User: My target is a WYL domain-containing protein from an Actinomycetota bacterium: MRSAVQKLSAVLGEGEVSAVEVALGPADPRILQVLQQAAGASSVLALSYFSYGRDQATDREVDPYSVLSREGHWYLLAYCHLMEAERLFRVDRVQKAELTGDSFDPPDLISQVGATLSGTSRSVELIGPESISWVADAYPYDVFEQNPDGTVRLVLPVTATPWLERLLLRLDPSTVATDGLSGESLNRVRSAAAQRILNRYLPR

My starting nanobody, numbered sequentially, is: DVQLQESGGGLVQAGGSLRLSCAASGSTSGIDPMGWWRQAPGKEREFVARILRLDFIRLADSVKGRFTISIDSAENTLALQMNRLKPEDTAVYYCFAIGDTKYWGQGTQVTVSS

Predicted complex (target, then binder):
């Protein structure tokens, strides 16, 4: 009998998760690197950014505070000079990011962001068939390796449990997932999440 | 493209509570943050609170511990719960939202009597 994870994957299909915002492409690794560099150095950035409902990017300068991952997307938390407000920018909507050469005085980020930005980094290690290589095309990662037995190894930063659960549900069920901090297996987390979704979506 | 409509203002005695709401309509996709500014008679508009996606909340020091900001994402409705109101909280309260541009509501009057 197929596991709850396998059964859910078969039921949900492409059409159930195919929303316009979900279909956005992965973040460009070079843009993500520039954003992370600028946030770490408190350097002002010039962004070309696609806003919702527009077919052209608009330009703005921002003070980048932090780069974070949530719900399958990378975000930049930044002060936007144009809007004179703090904003979350989707990294996959950033067309260009360039250092301006200017610096800013960063605020106390502890009061604005969760503990994952001020504490120990969370990560997940994935070991599975080559079919999970799409993860490296979709999300920034710390490690991507091909093992001699034909499996691949990926290590990704993780900041949110709901995002991690969604990722685990999209992976080939044979994938071994471990928490990068504790070393604990995440298969029980994946199975429990799949069972909760089956209880809500499928009549019994 | 976005219209913001505040409600819930009124007259209340000091120590009382009010709950303001701000309903967003129109092209509301991509709005983030939402929040509140206020303007007392003869004073400049001042920041009260804002909420970003992912629950990043900022409150002005003058309202911390008394005011709570929240958003009902299903209805695109922002709320400001105001407790232990003081006469100094008397002002017109404006909802704001950031999308492709800055959007402001028309304001709702809050009056706190002694």
């Amino acid at each position: 009998m197929r596991s709850a994870v396998q059964k859910l994957s078969a039921v949900l299909g492409e059409g159930e998760v195919s929303a316009v915002e979900v279909a956005l492409g992965p973040a460009d690794p070079r843009i993500l690197q520039v954003l992370q560099q600028a946030a770490g150095a408190s350097s002002v950035l010039a962004l070309s950014y696609f806003s919702y409902g527009r077919d052209q990017a608009t330009d703005r300068e921002v003070d980048p505070y932090s780069v974070l991952s949530r719900e399958g997307h990378w975000y930049l938390l930044a002060y936007c000079h144009l809007m004179e407000a703090e904003r979350l920018f989707r990294v996959d909507r950033v067309q260009k990011a360039e250092l301006t050469g200017d610096s800013f005085d960063p605020p106390d980020l502890i009061s604005q962001v969760g503990a994952t930005l001020s504490g120990t980094s969370r990560s997940v290690e994935l070991i599975g068939p080559e079919s999970i290589s799409w993860v490296a095309d979709a999300y920034p990662y710390d490690v991507f390796e091909q093992n001699p037995d034909g499996t691949v190894r990926l290590v990704l930063p993780v900041t949110a449990t709901p995002w991690l659960e969604r990722l685990l549900l999209r992976l080939d069920p044979s994938t071994v997932a471990t928490d990068g901090l504790s070393g604990e297996s995440l298969n029980r987390v994946r199975s429990a999440a799949a069972q909760r979704i089956l209880n809500r979506y499928l009549p019994r | 493209d976005v219209q913001l409509q505040e409600s819930g203002g009124g007259l209340v005695q000091a120590g009382g509570s009010l709950r303001l709401s701000c309903a967003a309509s129109g092209s509301t996709s991509g709005i983030d943050p939402m929040g509140w500014w206020r303007q007392a008679p003869g004073k400049e508009r001042e920041f009260v609170a804002r909420i970003l996606r992912l629950d990043f909340i900022r409150l002005a020091d003058s309202v911390k511990g008394r005011f709570t900001i929240s958003i009902d994402s299903a209805e695109n409705t922002l709320a400001l719960q105001m407790n232990r109101l003081k006469p100094e909280d008397t002002a017109v309260y404006y909802c704001f939202a950031i999308g492709d541009t800055k959007y402001w509501g028309q304001g709702t009057q809050v009056t706190v009597s002694s």

Where does it sit?

Reply: On target strands carrying Leu68, Arg70, Tyr75 and Glu84 to Leu88, beside loop residue Met83 and helical Leu109, Gln112 and Leu117. Every structure and binding verdict here comes from computation, not measurement. Each mutant is compared with the reference, the best design so far.

User: Binder Leu54, in CDR2, packs against target Arg70, Tyr75 and Leu88, its backbone hydrogen-bonding to Arg70. Asp100, in CDR3, grazes target Arg54 and Met83. Would Leu54→Val with Asp100→Ala hurt binding?

Reply: Yes, it's predicted to hurt. No reliable pose emerges. Valine may be too short, but either change could be responsible.

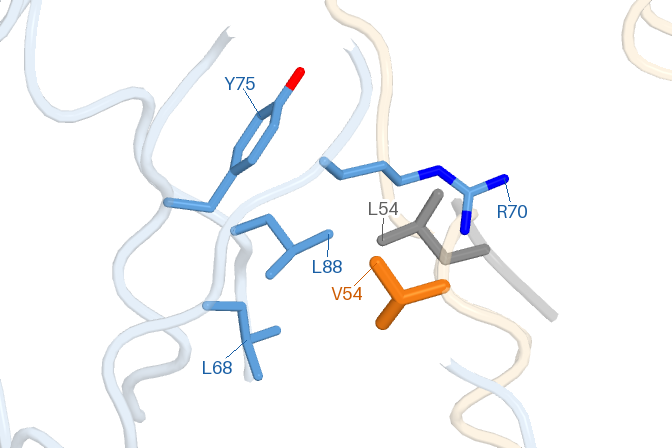
Leu54→Val, old side chain gray and new orange, with target Arg70, Tyr75 and Leu88 in blue. Here and below, any dashes link polar atoms that lie close in one sampled model; the text goes by what most predictions agree on, which may be fewer bonds.

User: Ser29, in CDR1, brushes target Tyr52. True or false: Ser29→Ile, Leu54→Gly and Asp100→Asn together bind less tightly than the reference.

Reply: True, much less tightly in the prediction, with no dependable pose. Glycine removes the side chain that packs at binder position 54, a plausible but unisolated cause.

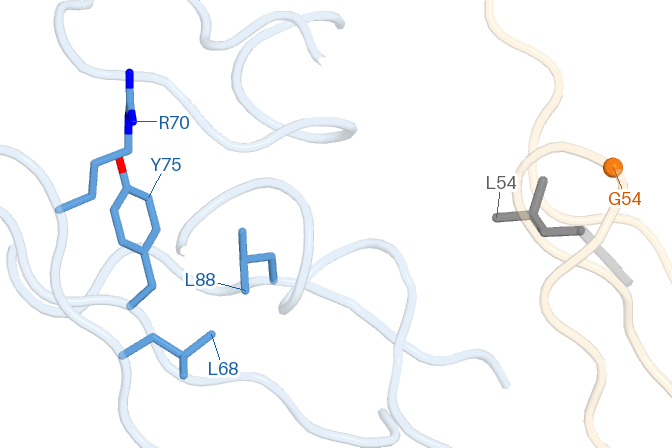
Leu54→Gly beside target Arg70, Tyr75 and Leu88.

User: Phe56, in CDR2, rests on target Leu68 and Leu88, while Thr101, in CDR3, skims Met83. Your verdict on Phe56→Ile with Thr101→Asn: help, hindrance or neither?

Reply: A predicted help, so this becomes the reference. Ile56 only grazes target Leu68, Leu88, Val113 and Leu117, and Asn101 brushes Arg54 and Met83. Such light contacts don't explain the gain.

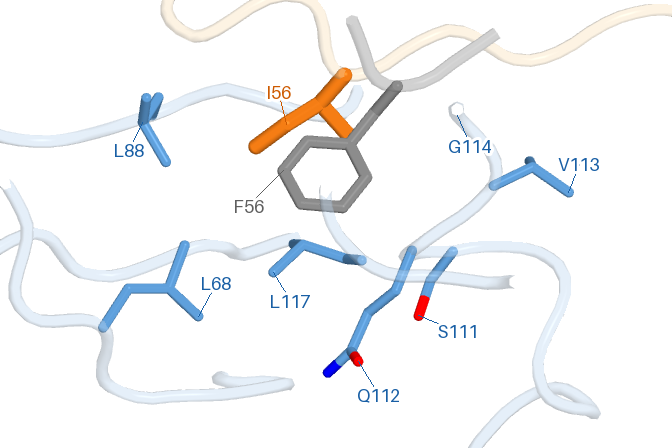
Phe56→Ile near target Leu68, Leu88, Val113 and Leu117.

User: Leu52, in CDR2, leans on target Arg87, to which the backbone of CDR3's Gly99 hydrogen-bonds. Say whether Leu52→Trp with Gly99→Ser hurts or helps.

Reply: It's predicted to hurt badly, leaving no credible pose. Both changes add bulk near target Arg87, so either might crowd it.

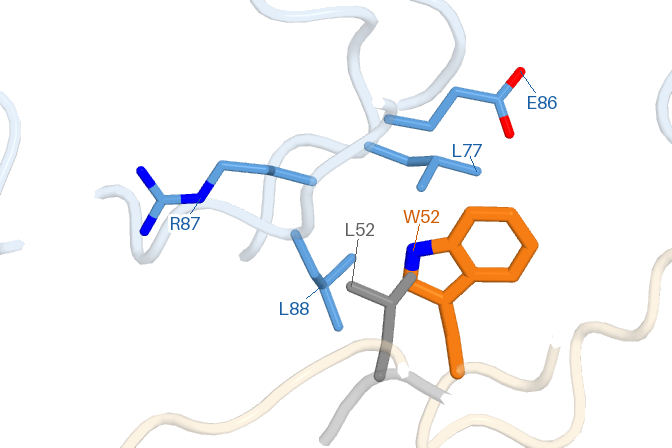
Leu52→Trp near target Leu77, Arg87 and Leu88.

User: Leu54 still sits against target Arg70, Tyr75 and Leu88. Summarise the consequence of Leu54→Ile alone.

Reply: Reduced predicted binding. Ile54 keeps target Arg70 and Leu88 but trades Tyr75 for Leu68, while binder Leu52 gains Leu88. In this setting, the differently branched side chain may seat less well.

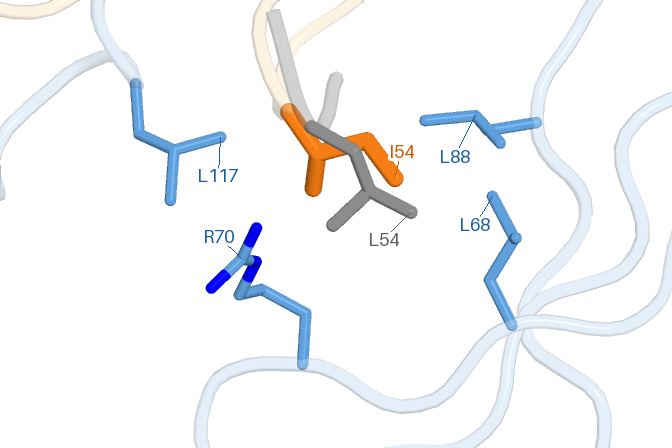
Leu54→Ile near target Leu68, Arg70 and Leu88, with the old binder laid onto the new pose.

User: Pro33, in CDR1, brushes target Glu86 and Arg87. Ile57, in CDR2, has no lasting contact, and Ile98, in CDR3, lies against target Met83, Ala85 and Arg87. If I drop the mutant with Pro33→Val, Ile57→Pro and Ile98→Val, would I miss a better binder?

Reply: Yes, keep it; it's predicted to bind better and becomes the reference. Val33 packs against target Arg87, Pro57 grazes Gln112, and Val98 keeps isoleucine's partners. Binder Asp32 swaps its backbone hydrogen bond to Arg87 for a salt bridge, and now packs against Leu88 and hydrogen-bonds to its backbone. Binder Leu52 and Asp100 lose their packing against target Arg87 and Arg54, respectively. A closer CDR1 fit may explain the gain, though no single change can be credited.

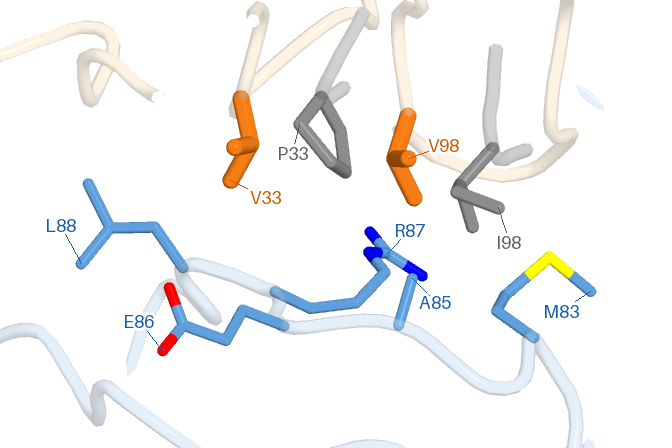
Ile98→Val and Pro33→Val with target Met83, Ala85, Arg87 and Leu88.

User: Leu54 has its original contacts, Ile56 now rests on target Thr116, and Pro57 skims Gln112. Would Leu54→Ile, Ile56→Phe and Pro57→Ile together hurt?

Reply: Yes, weaker binding is expected. The pose shifts: Ile54 adds target Leu68 but loses the Arg70 hydrogen bond, Phe56 meets Leu68 and Thr159, and Ile57 takes over Thr116. Undoing two earlier changes may unsettle CDR2.

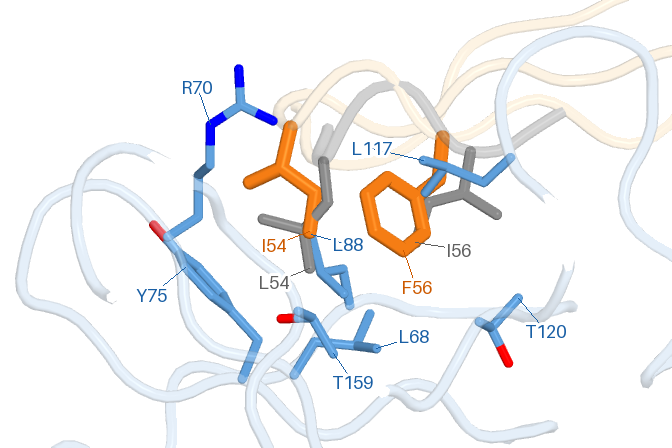
Leu54→Ile and Ile56→Phe near target Leu68, Arg70, Tyr75 and Thr159.

User: Val98 contacts target Met83, Ala85 and Arg87, and Pro57 is by Gln112. True or false: Pro57→Phe with Val98→Leu binds less tightly.

Reply: True, by a large predicted margin. The binder shifts, Phe57 merely brushes target Thr116, and Leu98 keeps only Met83. Binder Asp32 loses Leu88 and Val33 loses Arg87, although Lys102 gains contact with Met83. Leucine may suit this spot less than valine or isoleucine, which branch nearer the backbone, but Phe57 could also be responsible.

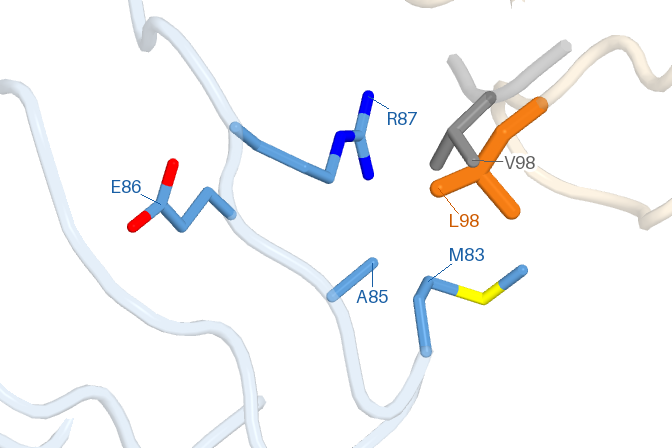
Val98→Leu beside target Met83, Ala85 and Arg87.

User: In this reference, Leu54 packs against target Arg70, Tyr75 and Leu88 and hydrogen-bonds to Arg70. What's your verdict on Leu54→Ile alone here?

Reply: A help, the modelling says, and it's carried forward. Ile54 retains all those contacts. Binder Asp32 gains packing against target Arg87 and Lys102 a hydrogen bond to Met83's backbone, while Asp100 loses one to Gly53. The same change hurt earlier, so the intervening changes at binder positions 33, 57 and 98 probably let isoleucine seat differently.

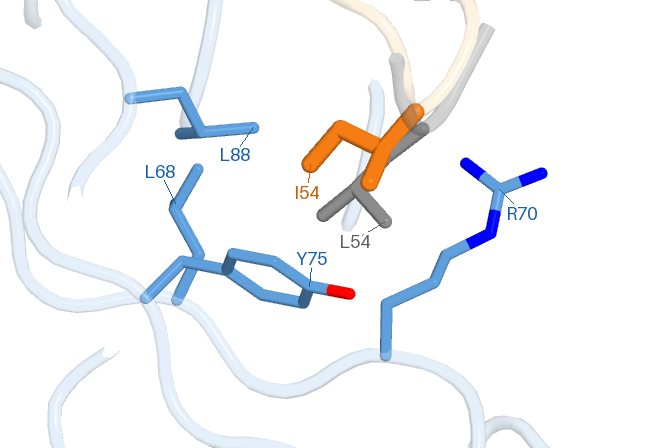
Leu54→Ile with target Arg70, Tyr75 and Leu88.

User: Starting from Ile54 and those contacts, say whether Ile54→Phe hurts or helps.

Reply: It hurts greatly in the prediction. Phe54 keeps the packing partners and reaches target Glu71, and binder Arg53 hydrogen-bonds to Tyr75, but the backbone bond to Arg70 disappears. The ring may be too bulky to let the loop settle.

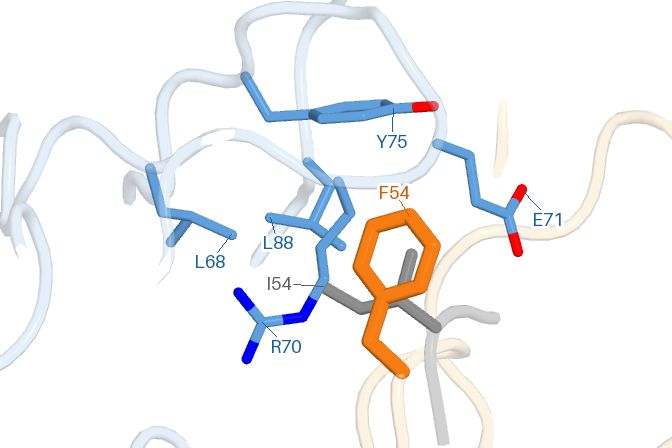
Ile54→Phe near target Arg70, Glu71, Tyr75 and Leu88.

User: Gly99's backbone hydrogen-bonds to target Arg87, and Pro57 grazes Gln112. Summarise the effect of Pro57→Arg with Gly99→Leu.

Reply: Sharply reduced predicted binding. Arg57 only skims target Thr116, and Leu99 brushes Met83 and Arg87 without the hydrogen bond. Binder Asp32 and Val33 lose their packing against Arg87, and Asp32 its bond to Leu88. A side chain at 99 may push Arg87 away, though Arg57 clouds the attribution.

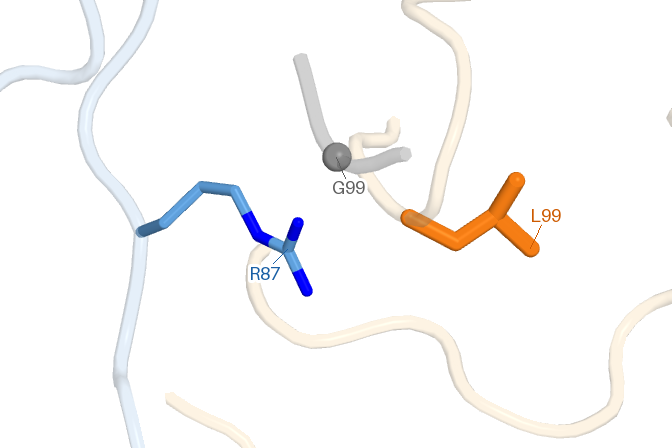
Gly99→Leu beside target Arg87.

User: Ile54 holds target Arg70, Tyr75 and Leu88. I'm tempted to drop Ile54→Tyr. Would I miss a better binder?

Reply: No, drop it; predicted binding declines steeply. Tyr54 reaches target Glu71 and hydrogen-bonds to Tyr75, but loses Leu88 and the backbone bond to Arg70. Binder Asp32 also stops packing against Arg87. As with phenylalanine, the ring looks oversized.

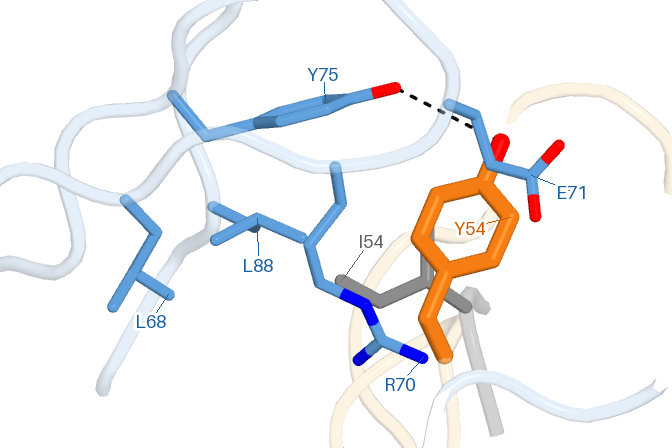
Ile54→Tyr near target Arg70, Glu71, Tyr75 and Leu88.

User: Arg58, in CDR2, forms a salt bridge with target Glu86 and rests on Leu109, while Asn101 brushes Met83. With Ile54 placed as before, would Ile54→Leu, Arg58→Lys and Asn101→Asp together hurt?

Reply: Yes, they're expected to. Leu54 keeps the same contacts, and Asp101 pairs with target Arg54, but Lys58 retains only Leu109. Losing the Glu86 bridge may matter, as may the return to leucine, already less favored than isoleucine here.

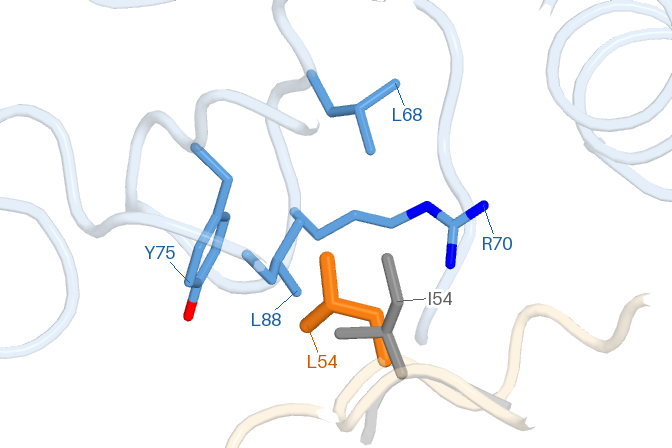
Ile54→Leu with target Arg70, Tyr75 and Leu88.

User: Ile56 now lies against target Leu117, with Ile54 and Gly99 bonded to Arg70 and Arg87. True or false: Ile54→Leu, Ile56→Phe and Gly99→Leu together bind less tightly.

Reply: True, far less tightly as modelled, and no trustworthy pose appears. Every mutant replacing Gly99 fares badly, which makes that change a suspect, although it is never tested alone.

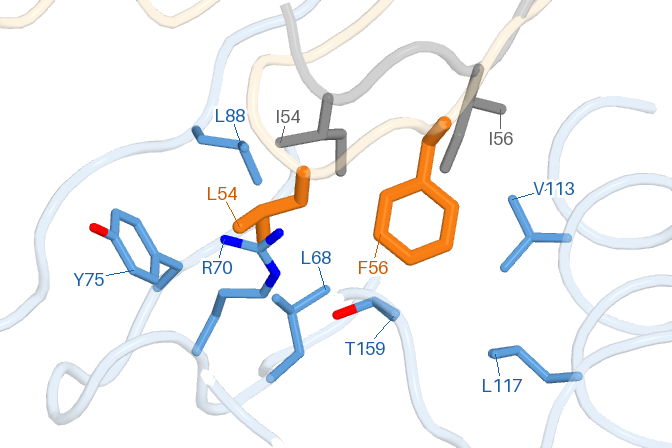
Ile54→Leu and Ile56→Phe near target Leu68, Arg70, Leu88 and Leu117.

User: Asp100 now forms a salt bridge with target Arg87, while Ile54 and Pro57 sit as before. Your verdict on Ile54→Val, Pro57→Ile and Asp100→Ser?

Reply: A large predicted hindrance, without a convincing pose. Serine removes a charge partner for target Arg87 and valine offers less packing, but their effects can't be separated from losing the proline.

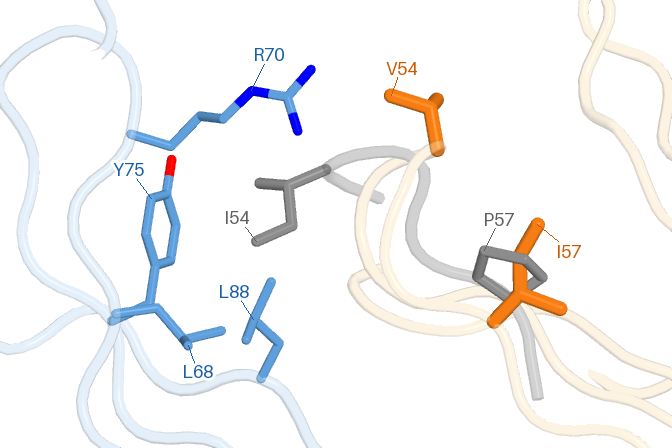
Ile54→Val and Pro57→Ile near target Arg70, Tyr75 and Leu88, with the mutant laid onto the earlier design's pose.

User: Which design comes out best?

Reply: The one carrying Pro33→Val, Leu54→Ile, Phe56→Ile, Ile57→Pro, Ile98→Val and Thr101→Asn. It is predicted to bind far better than the start, with a confidently modelled interface: DVQLQESGGGLVQAGGSLRLSCAASGSTSGIDVMGWWRQAPGKEREFVARILRIDIPRLADSVKGRFTISIDSAENTLALQMNRLKPEDTAVYYCFAVGDNKYWGQGTQVTVSS

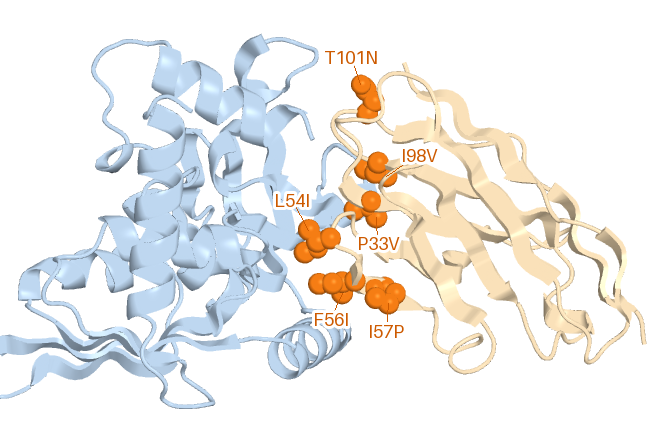
The final complex, target pale blue and binder pale orange, with changed side chains as orange spheres.

User: So what does this target want?

Reply: The predictions favor surrounding target Arg87 with acidic Asp32 and Asp100, compact Val33 and Val98, and Gly99's backbone. Target Glu86 pairs with binder Arg50 and Arg58, and binder Lys102 hydrogen-bonds to the target backbone at Met83 and Glu84.

Binder position 54 favors a medium aliphatic side chain against target Arg70, Tyr75 and Leu88, with its backbone bonded to Arg70. Whether isoleucine beats leucine depends on the rest of the binder. Binder Leu52 covers target Leu77 and Leu88, and Ile56 covers Leu117.

The clearest thing to avoid is an aromatic ring at 54. On weaker evidence, from combined changes, the predictions also disfavor shrinking that residue, enlarging Leu52, putting leucine at 98, restoring Phe56, or replacing Pro57, Arg58, Gly99 or Asp100.